# Side-chain replacements in an antibody Fv against glutathione S-transferase

The target is a protein from Actinomycetes annotated as a glutathione S-transferase, possibly a single domain of it.

Target sequence: MTELLHLTEPGLWEAALAAGVYEGSTRGRTLAEEGFIHCSLPEQLEAVAALVYGDHPGPLVVLVIDTELVDVPIRYEAPAPGAPEYPHLYGPLPTSAVVEVRPWAAA

Starting Fv: VH: QVQLVQSGAEVKKPGASVKVSCKAFGYTFTNSEIHWVRQAPGQGLEWVGWINNNTGYTNYAQKFQGRVTMTRDTSISTAYMELSRLRSDDTAVYYCARAHGIEGLFDIWGQGTMVTVSS VL: DIQMTQSPSSVSASVGDRVTIACRASESVGLLLNWYQQRPGKAPQLLIYAASNLASGVPSRFSGSGSGTDFTLTINSLQPEDFATYYCQQAKSGRSTFGGGTKLEIK

In silico complex, binder last:
């Protein structure tokens, strides 16, 4: 199983469960604003958490995504040449593609 | 080669509008956003706003809200910034820059477009 | 919007000197702080992203540090090509802002 991770706020995930799709992207931005959902490989999660949510006071959850269940394009893209690539989902994430939801604990 | 190429210099009178173009080469235009940044002669950089090239979503600096419009034409990989009701203090070089990802960094910049507003 | 204050506004230095440039945000931007170099008559170029990461092709004499509200760009052993203007840029949320710039001049 190839898995991708997405760090998000519990309230956004709860709304996604009610709707059947997740349409967030990154802290304070939606899929409609970004054009994609910003995800990470397992080894990238701590760096993304520090970068985006390092000053976040509230709880966070990690969405564990099975890429075999994702029906939108996945592109690995870097913000600049030589920077690390991150997986981006170019469309809504079905909640059925999320196989686990973990609480995030800051290190 | 990845680059952004901007339209040529403009001379305008106060009260007019200007529309600057920014054409992308060498990458998938719809996978990124275009930010507009201006620089008055001898001054620093001032962020104007951005457009997402895929969705068309825009966000403008408060100072320009109501006077700036950013658009794009995905069929020709081109972004546009239109600034209306020009004043002499809008005289500046206007840059477009590509951004992609959560870092919000601008990795590729256009060559700049000088807009001169003279009374 | 978040205000970015750069200091000093200008500095005179000699080839071989060490220079430190400061950038302060009016509220926390976490690690979402980028640095640019602008040579006269040229567009800005990315130098450092996410506070401390060197962009591709940037010499190791450049370094960035800081988080939250206080950030520093350091140039060790200045070279002739380093005489330029430097800008910080915050990238928290969808509304970016730049510092006022620091002009580095030859003494």
């Amino acid at each position: 199983m190839t898995e991708l991770l997405h760090l998000t706020e519990p309230g956004l995930w709860e709304a996604a469960l009610a709707a059947g799709v997740y349409e967030g992207s990154t802290r304070g931005r939606t899929l409609a604003e970004e054009g994609f959902i910003h995800c990470s490989l397992p080894e990238q999660l701590e760096a993304v958490a520090a970068l985006v949510y390092g000053d976040h006071p509230g709880p966070l959850v990690v969405l564990v995504i099975d890429t075999e269940l994702v029906d939108v394009p996945i592109r690995y893209e870097a913000p600049a040449p030589g920077a690390p690539e991150y997986p981006h989902l170019y469309g809504p994430l079905p909640t059925s593609a999320v196989v686990e939801v973990r609480p995030w604990a800051a290190a | 080669q990845v680059q952004l190429v901007q339209s040529g210099a403009e001379v305008k009178k106060p009260g007019a509008s200007v529309k600057v173009s920014c054409k992308a080469f060498g990458y998938t235009f719809t996978n990124s956003e275009i930010h507009w940044v201006r620089q008055a002669p001898g001054q620093g950089l001032e962020w104007v706003g951005w457009i997402n090239n895929n969705t068309g979503y825009t966000n403008y600096a408060q100072k320009f809200q109501g006077r700036v419009t950013m658009t794009r034409d995905t069929s020709i990989s081109t972004a546009y910034m239109e600034l209306s009701r020009l004043r002499s203090d809008d005289t500046a070089v206007y840059y477009c820059a590509r951004a992609h990802g959560i870092e919000g960094l601008f990795d590729i910049w256009g060559q700049g477009t000088m807009v001169t507003v003279s009374s | 919007d978040i205000q970015m204050t750069q200091s000093p506004s200008s500095v005179s230095a000699s080839v071989g000197d060490r220079v430190t440039i400061a950038c302060r945000a009016s509220e926390s931007v976490g690690l979402l702080l980028n640095w640019y170099q602008q040579r006269p008559g040229k567009a800005p170029q990315l130098l450092i992203y996410a506070a401390s990461n060197l962009a591709s092709g940037v010499p190791s004499r450049f370094s960035g540090s800081g988080s939250g509200t206080d950030f520093t760009l350091t140039i060790n052993s200045l070279q002739p090509e380093d005489f330029a203007t430097y800008y910080c840029q915050q990238a928290k949320s969808g509304r970016s802002t730049f510092g006022g710039g620091t002009k580095l001049e030859i003494k």

The site on the target includes a charged stretch from Arg27 to Glu34, the nearby Thr26, Phe36 and His38, and a nonpolar helical patch of Ala50, Leu51 and Val52 that leads to Asp55. It extends to Glu77 and a loop of prolines and alanines from Ala78 to Pro84.

All structures and outcomes here come from computation, not from measured binding. Numbering is sequential along each chain, and each mutant is made from and compared with the working design, the best so far.

## Alanine at heavy 105, serine at light 94

Alanine in place of heavy Leu105, with serine in place of light Gly94, gives a poorer predicted binder. The CDR-H3 leucine rests on target Pro79 and Ala80, while the CDR-L3 glycine has no consistent contact. Lost packing is a plausible cause, but the mutant cannot be placed reliably on the target.

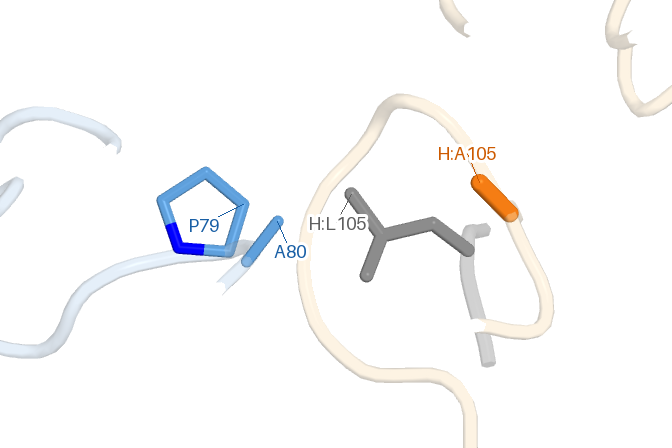
Alanine (orange) in place of heavy Leu105 (gray), with target Pro79 and Ala80 (blue). Each close-up shows one of several predicted models, with close polar atoms joined by dashes; the discussion ignores those that don't recur across predictions.

## Phenylalanine at light 32

The mutant with phenylalanine in place of light Leu32 is a much poorer predicted binder. This CDR-L1 leucine lies against target Leu51. A rigid ring may be too bulky here, though the modelled complex is too uncertain to show it.

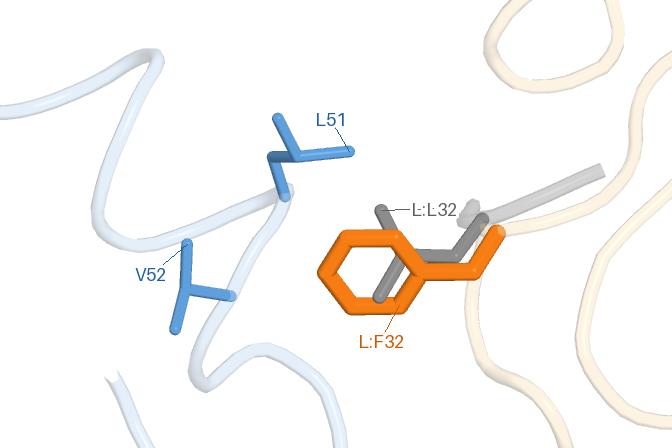
Phenylalanine in place of light Leu32, with target Leu51 and Val52.

## Alanine at heavy 105, isoleucine at light 29

Pairing alanine in place of heavy Leu105 with isoleucine in place of light Val29 yields a poorer predicted binder. The CDR-L1 valine has no stable target contact, and the mutant's contacts are unresolved. Both alanine mutants give up the leucine on target Pro79 and Ala80, which suggests a shared cause without isolating it.

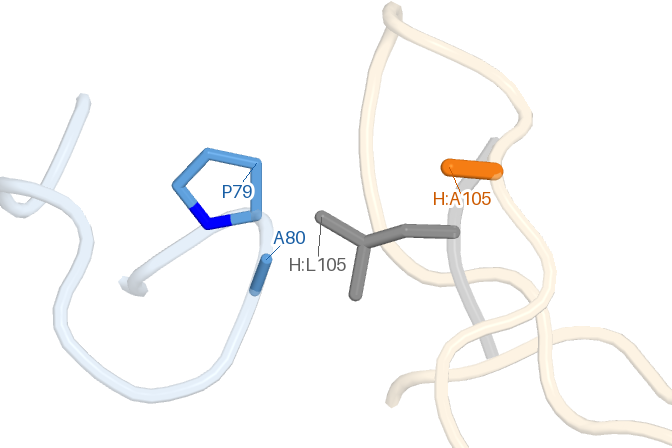
Alanine in place of heavy Leu105, with target Pro79 and Ala80.

## Leucine at heavy 102

With leucine in place of heavy Ile102, the mutant is a comparable predicted binder. The CDR-H3 isoleucine meets target Thr26, His38, Leu51 and Val52, whereas leucine meets His38, Val48 and Val52. Heavy His100 trades some packing for a hydrogen bond to the target Ala78 backbone, and heavy Thr55 loses its backbone bond to target Ala32. These shifts appear to balance, and isoleucine stays.

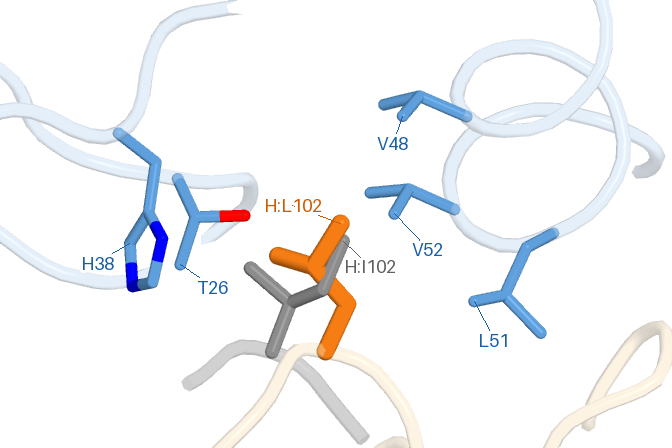
Leucine in place of heavy Ile102, with target Thr26, His38, Val48, Leu51 and Val52.

## Leucine at light 55

Leucine in place of light Ala55 makes a better predicted binder, which becomes the working design. The CDR-L2 alanine has no regular partner, while leucine just reaches target Ala80 and Pro81. The longer side chain may add a little nonpolar cover to this loop.

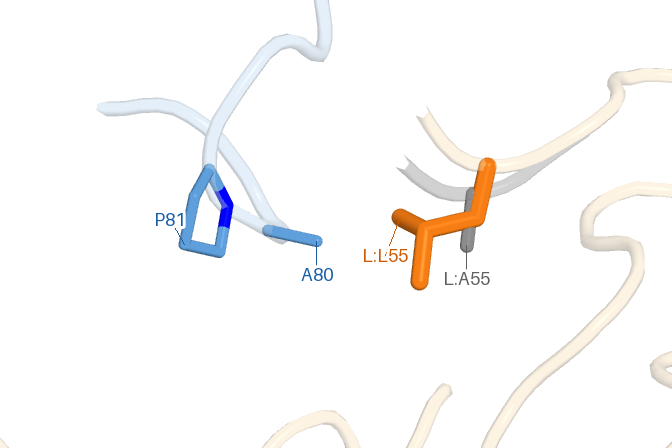
Leucine in place of light Ala55, with target Ala80 and Pro81.

## Proline at heavy 102

Proline in place of heavy Ile102 produces a much poorer predicted binder. It keeps contact with target Leu51 but leaves Thr26, His38 and Val52. The compact ring seems to fill this surface less well, and new packing of heavy Asn31 on target Glu77 does not appear to compensate.

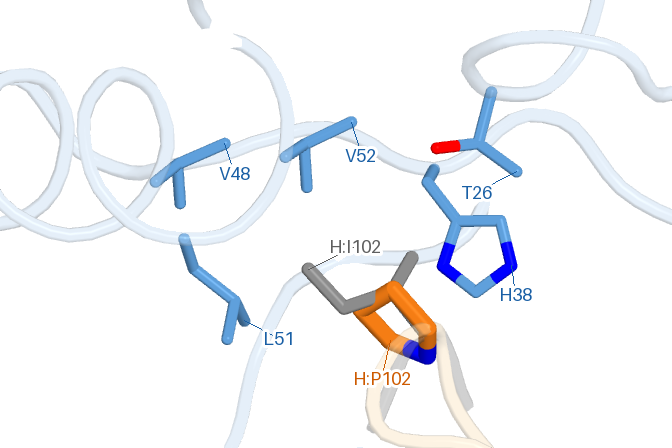
Proline in place of heavy Ile102, with target Thr26, His38, Val48, Leu51 and Val52.

## Phenylalanine at light 32, valine at light 55

The mutant carrying phenylalanine in place of light Leu32 and valine in place of light Leu55 is a poorer predicted binder. The ring reaches target Val52 as well as Leu51, but heavy Ile102 loses target Val52 and light Leu31 loses target Ala50, which suggests crowding. The shorter valine grazes only target Pro81, so either replacement may contribute.

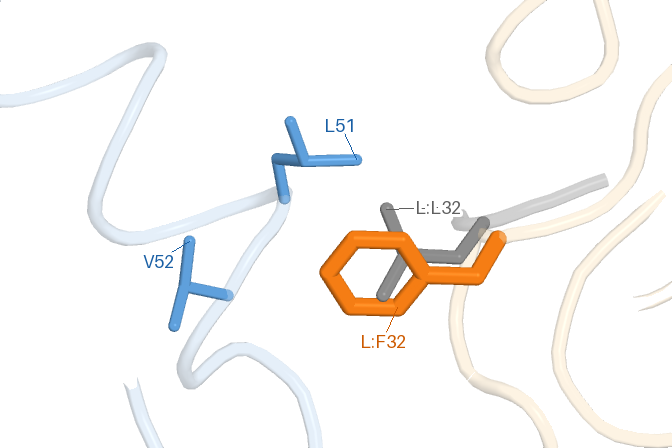
Phenylalanine in place of light Leu32, with target Leu51 and Val52.

## Phenylalanine at light 50

Phenylalanine in place of light Ala50 gives a much poorer predicted binder. The CDR-L2 alanine only brushes target Leu51, whereas the ring presses against it. However, heavy Ile102 loses target His38 and Leu51, and heavy His100 stops packing against target Glu77. The ring probably gains its contact at the expense of CDR-H3.

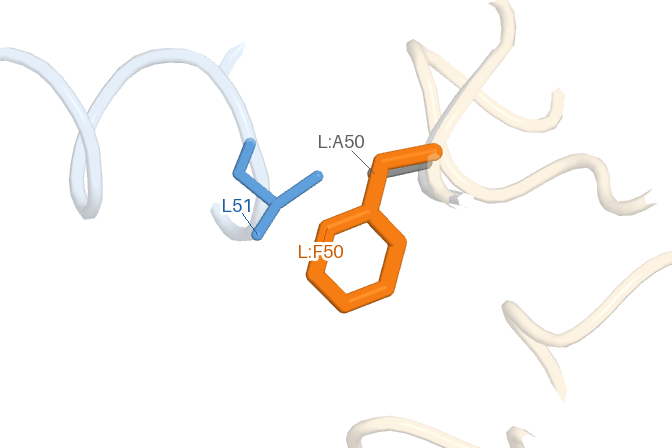
Phenylalanine in place of light Ala50, with target Leu51.

## Proline at heavy 102, serine at light 94

With proline in place of heavy Ile102 and serine in place of light Gly94, the mutant is a better predicted binder, and both replacements are kept. Proline now holds target Thr26, His38 and Val52 and releases Leu51. Glycine skims target Arg29, while serine has no lasting contact. Since proline alone fares badly, serine makes the difference in this pairing, perhaps through loop shape; its contacts do not explain how.

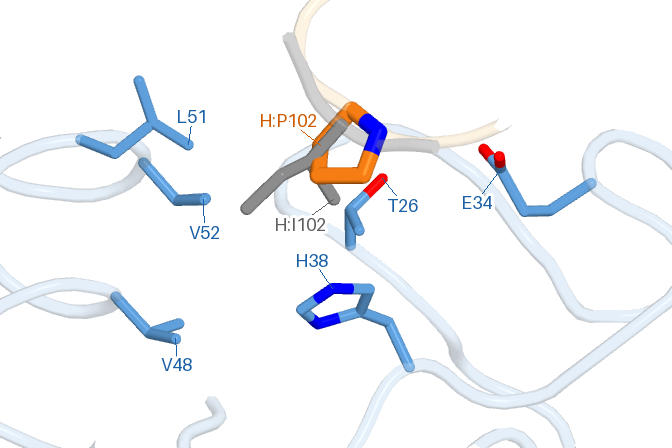
Proline in place of heavy Ile102, with target residues including Thr26, His38, Leu51 and Val52.

## Threonine at heavy 102, leucine at heavy 107

Threonine in place of heavy Pro102, together with leucine in place of heavy Asp107, makes a much poorer predicted binder. Proline sits against target Thr26, His38 and Val52, and aspartate against target Ala80. Removing a backbone constraint and a charge could reshape CDR-H3, but no dependable model of the mutant emerges.

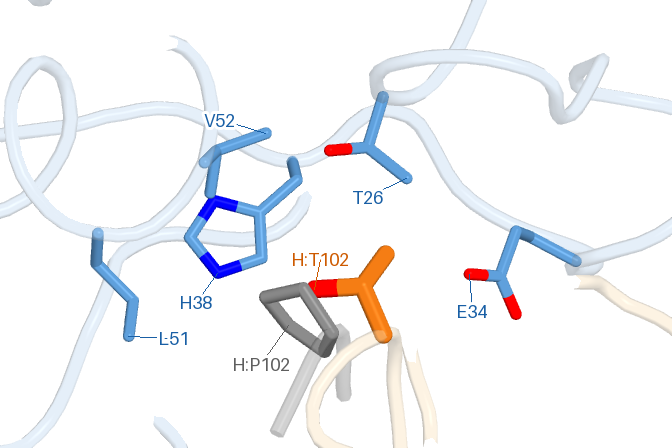
Threonine in place of heavy Pro102, with target residues including Thr26, His38 and Val52.

## Leucine at heavy 54, histidine at heavy 57

The mutant with leucine in place of heavy Asn54 and histidine in place of heavy Tyr57 is a much poorer predicted binder. In CDR-H2, asparagine lightly touches target Gly35 and Tyr90, while tyrosine lies along target Glu33 and hydrogen-bonds to it. Histidine may be too short to do the same, although the new contacts are uncertain.

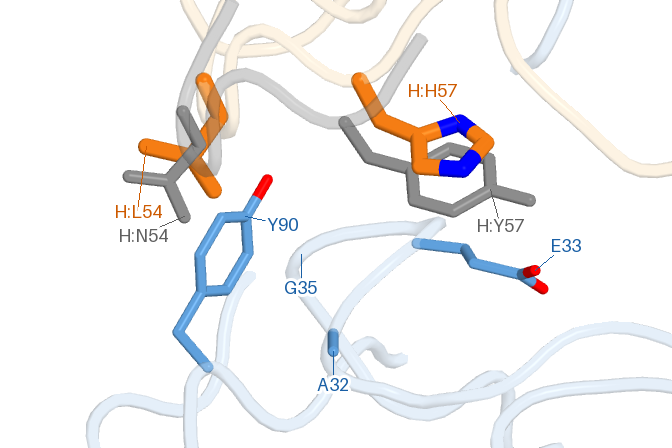
Leucine and histidine in place of heavy Asn54 and Tyr57, with target Ala32, Glu33, Gly35 and Tyr90.

## Isoleucine at heavy 105, tyrosine at light 31

Isoleucine in place of heavy Leu105 and tyrosine in place of light Leu31 yield a much poorer predicted binder. Isoleucine keeps target Pro79 but loses Ala80, while tyrosine retains target Ala50 and Leu51. Despite gains elsewhere, heavy His100 shifts toward target Pro79, losing its packing on Phe36 and its hydrogen bond to His88. This rearrangement may be the cost, and either replacement could cause it.

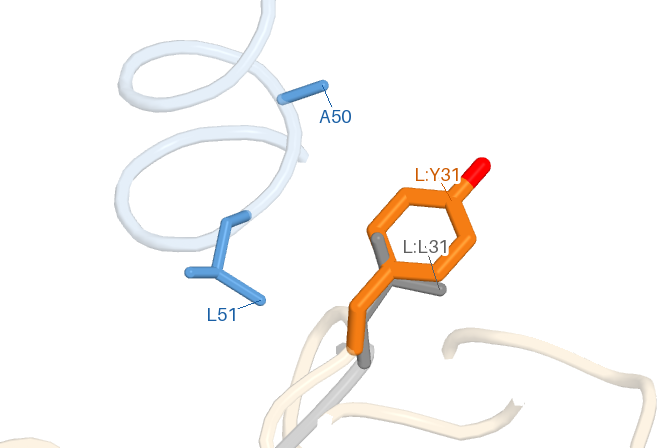
Tyrosine in place of light Leu31, with target Ala50 and Leu51.

## Alanine at heavy 105, glycine at light 91

Combining alanine in place of heavy Leu105 with glycine in place of light Ala91 gives a much poorer predicted binder. The leucine on target Pro79 and Ala80 is removed again, and light Ala91 has no steady partner. Glycine may also loosen CDR-L3, but the mutant's placement is too doubtful to tell.

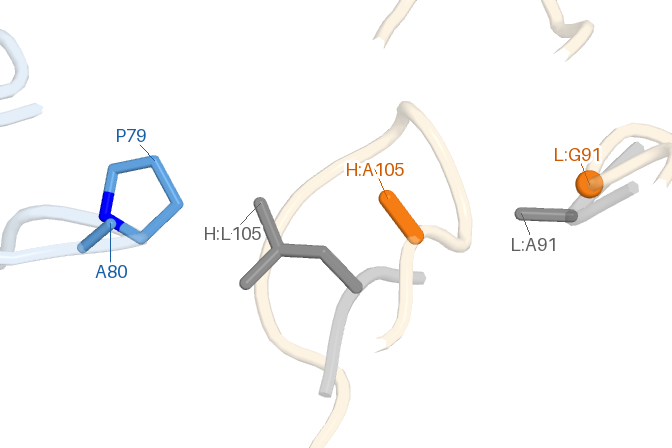
Alanine in place of heavy Leu105 and glycine in place of light Ala91, with target Pro79 and Ala80.

## Methionine at heavy 31, histidine at heavy 52

With methionine in place of heavy Asn31 and histidine in place of heavy Asn52, the mutant is a much poorer predicted binder. Heavy Asn31 hydrogen-bonds to target Glu77 and rests on Tyr90, while heavy Asn52 bonds to the target backbone at Glu33 and Glu34. The new arrangement is unclear, but larger side chains probably cannot reproduce these amide bonds to the target.

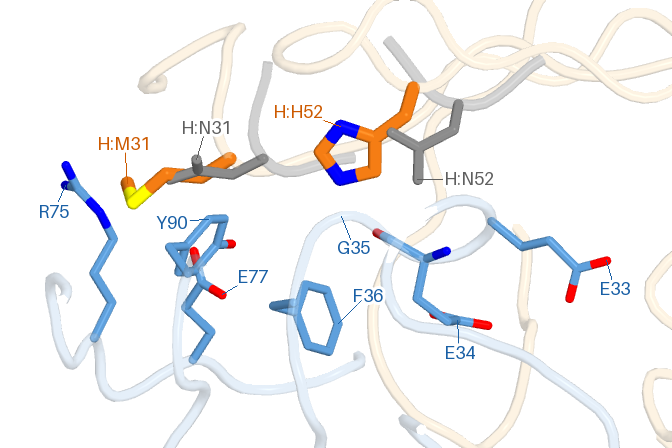
Methionine and histidine in place of heavy Asn31 and Asn52, with target residues including Glu33, Glu34, Glu77 and Tyr90.

## Valine at heavy 55

Valine in place of heavy Thr55 makes a poorer predicted binder. The CDR-H2 threonine contacts target Ala32 and hydrogen-bonds to its backbone, whereas valine lies against target Gly35. The side chains are similar in shape, so the missing hydroxyl is the likely cause, even though heavy Asn31 gains contacts with target Arg75 and Glu77.

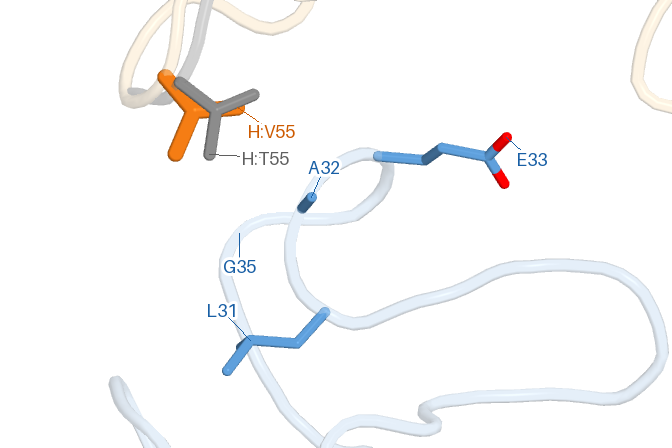
Valine in place of heavy Thr55, with target Leu31, Ala32, Glu33 and Gly35.

## Glutamate at light 92

The mutant with glutamate in place of light Lys92 is a much poorer predicted binder. The CDR-L3 lysine forms a salt bridge with target Asp55, although it lies near the like-charged Arg27. Glutamate loses the bridge and makes only glancing contact with target Arg27. A negative charge near target Asp55 is probably unfavorable.

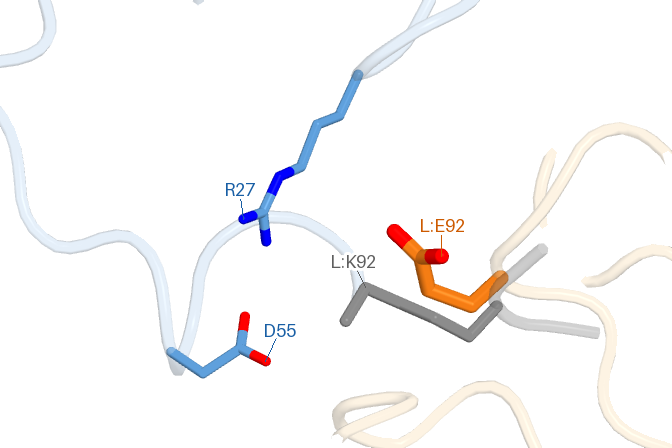
Glutamate in place of light Lys92, with target Arg27 and Asp55.

## Leucine at heavy 101, valine at light 32

Leucine in place of heavy Gly101, with valine in place of light Leu32, produces a much poorer predicted binder. The CDR-H3 glycine grazes target Glu34 and Phe36, where a side chain may not fit, and valine may fall short of the leucine's partner, target Leu51. Without a trustworthy model of the mutant, both explanations are tentative.

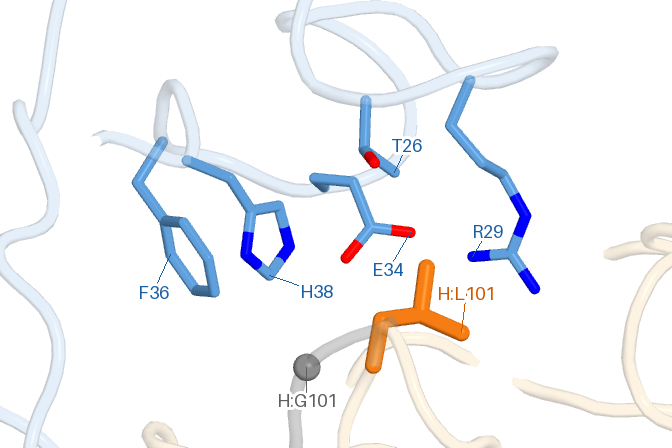
Leucine in place of heavy Gly101, with target Thr26, Arg29, Glu34, Phe36 and His38.

## Valine at light 30

Valine in place of light Gly30 gives a much better predicted binder and joins the working design. The CDR-L1 glycine scarcely meets target Asp55, whereas valine settles against target Leu51, Val52 and Gly54. Light Leu32 also gains target Val52, and the light Ala91 backbone hydrogen-bonds to target Arg29. These gains apparently outweigh the lost salt bridges from heavy Glu33 to target Arg29 and from light Lys92 to target Asp55.

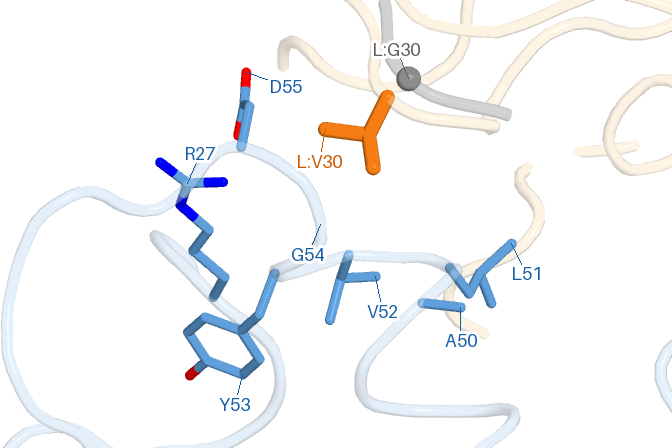
Valine in place of light Gly30, with target residues including Leu51, Val52, Gly54 and Asp55.

## The resulting design and its interface

The best design carries heavy Pro102 and light Val30, Leu55 and Ser94. It is a much better predicted binder than the starting Fv, and its interface is modelled with confidence.

Final Fv: VH: QVQLVQSGAEVKKPGASVKVSCKAFGYTFTNSEIHWVRQAPGQGLEWVGWINNNTGYTNYAQKFQGRVTMTRDTSISTAYMELSRLRSDDTAVYYCARAHGPEGLFDIWGQGTMVTVSS VL: DIQMTQSPSSVSASVGDRVTIACRASESVVLLLNWYQQRPGKAPQLLIYAASNLLSGVPSRFSGSGSGTDFTLTINSLQPEDFATYYCQQAKSSRSTFGGGTKLEIK

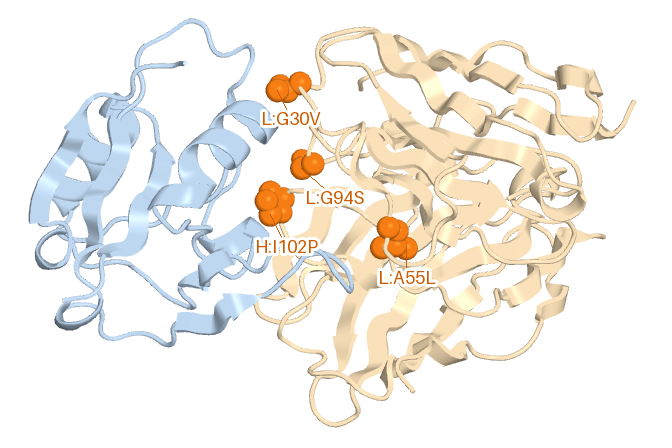
The final complex, with the target pale blue, the Fv pale orange and side chains that differ from the start as orange spheres.

The predictions favor medium-sized aliphatic side chains on the target's nonpolar patches: light Val30, Leu31 and Leu32 around target Leu51, and heavy Leu105 and light Leu55 toward the loop containing target Ala80. In CDR-H3, heavy His100 covers target Phe36, Glu77 and His88. Heavy position 102 accepts isoleucine or leucine against target His38, and proline is favored only alongside light Ser94.

Around target Ala32 to Glu34 and at Glu77, the predictions favor keeping the hydrogen-bonding heavy Asn31, Asn52, Thr55 and Tyr57, though only the threonine is tested alone. They disfavor phenylalanine at light 32 or 50, glutamate at light 92 and, on the evidence of paired replacements, a shortened heavy 105. Added nonpolar bulk is favored where it reaches uncovered target surface without displacing CDR-H3.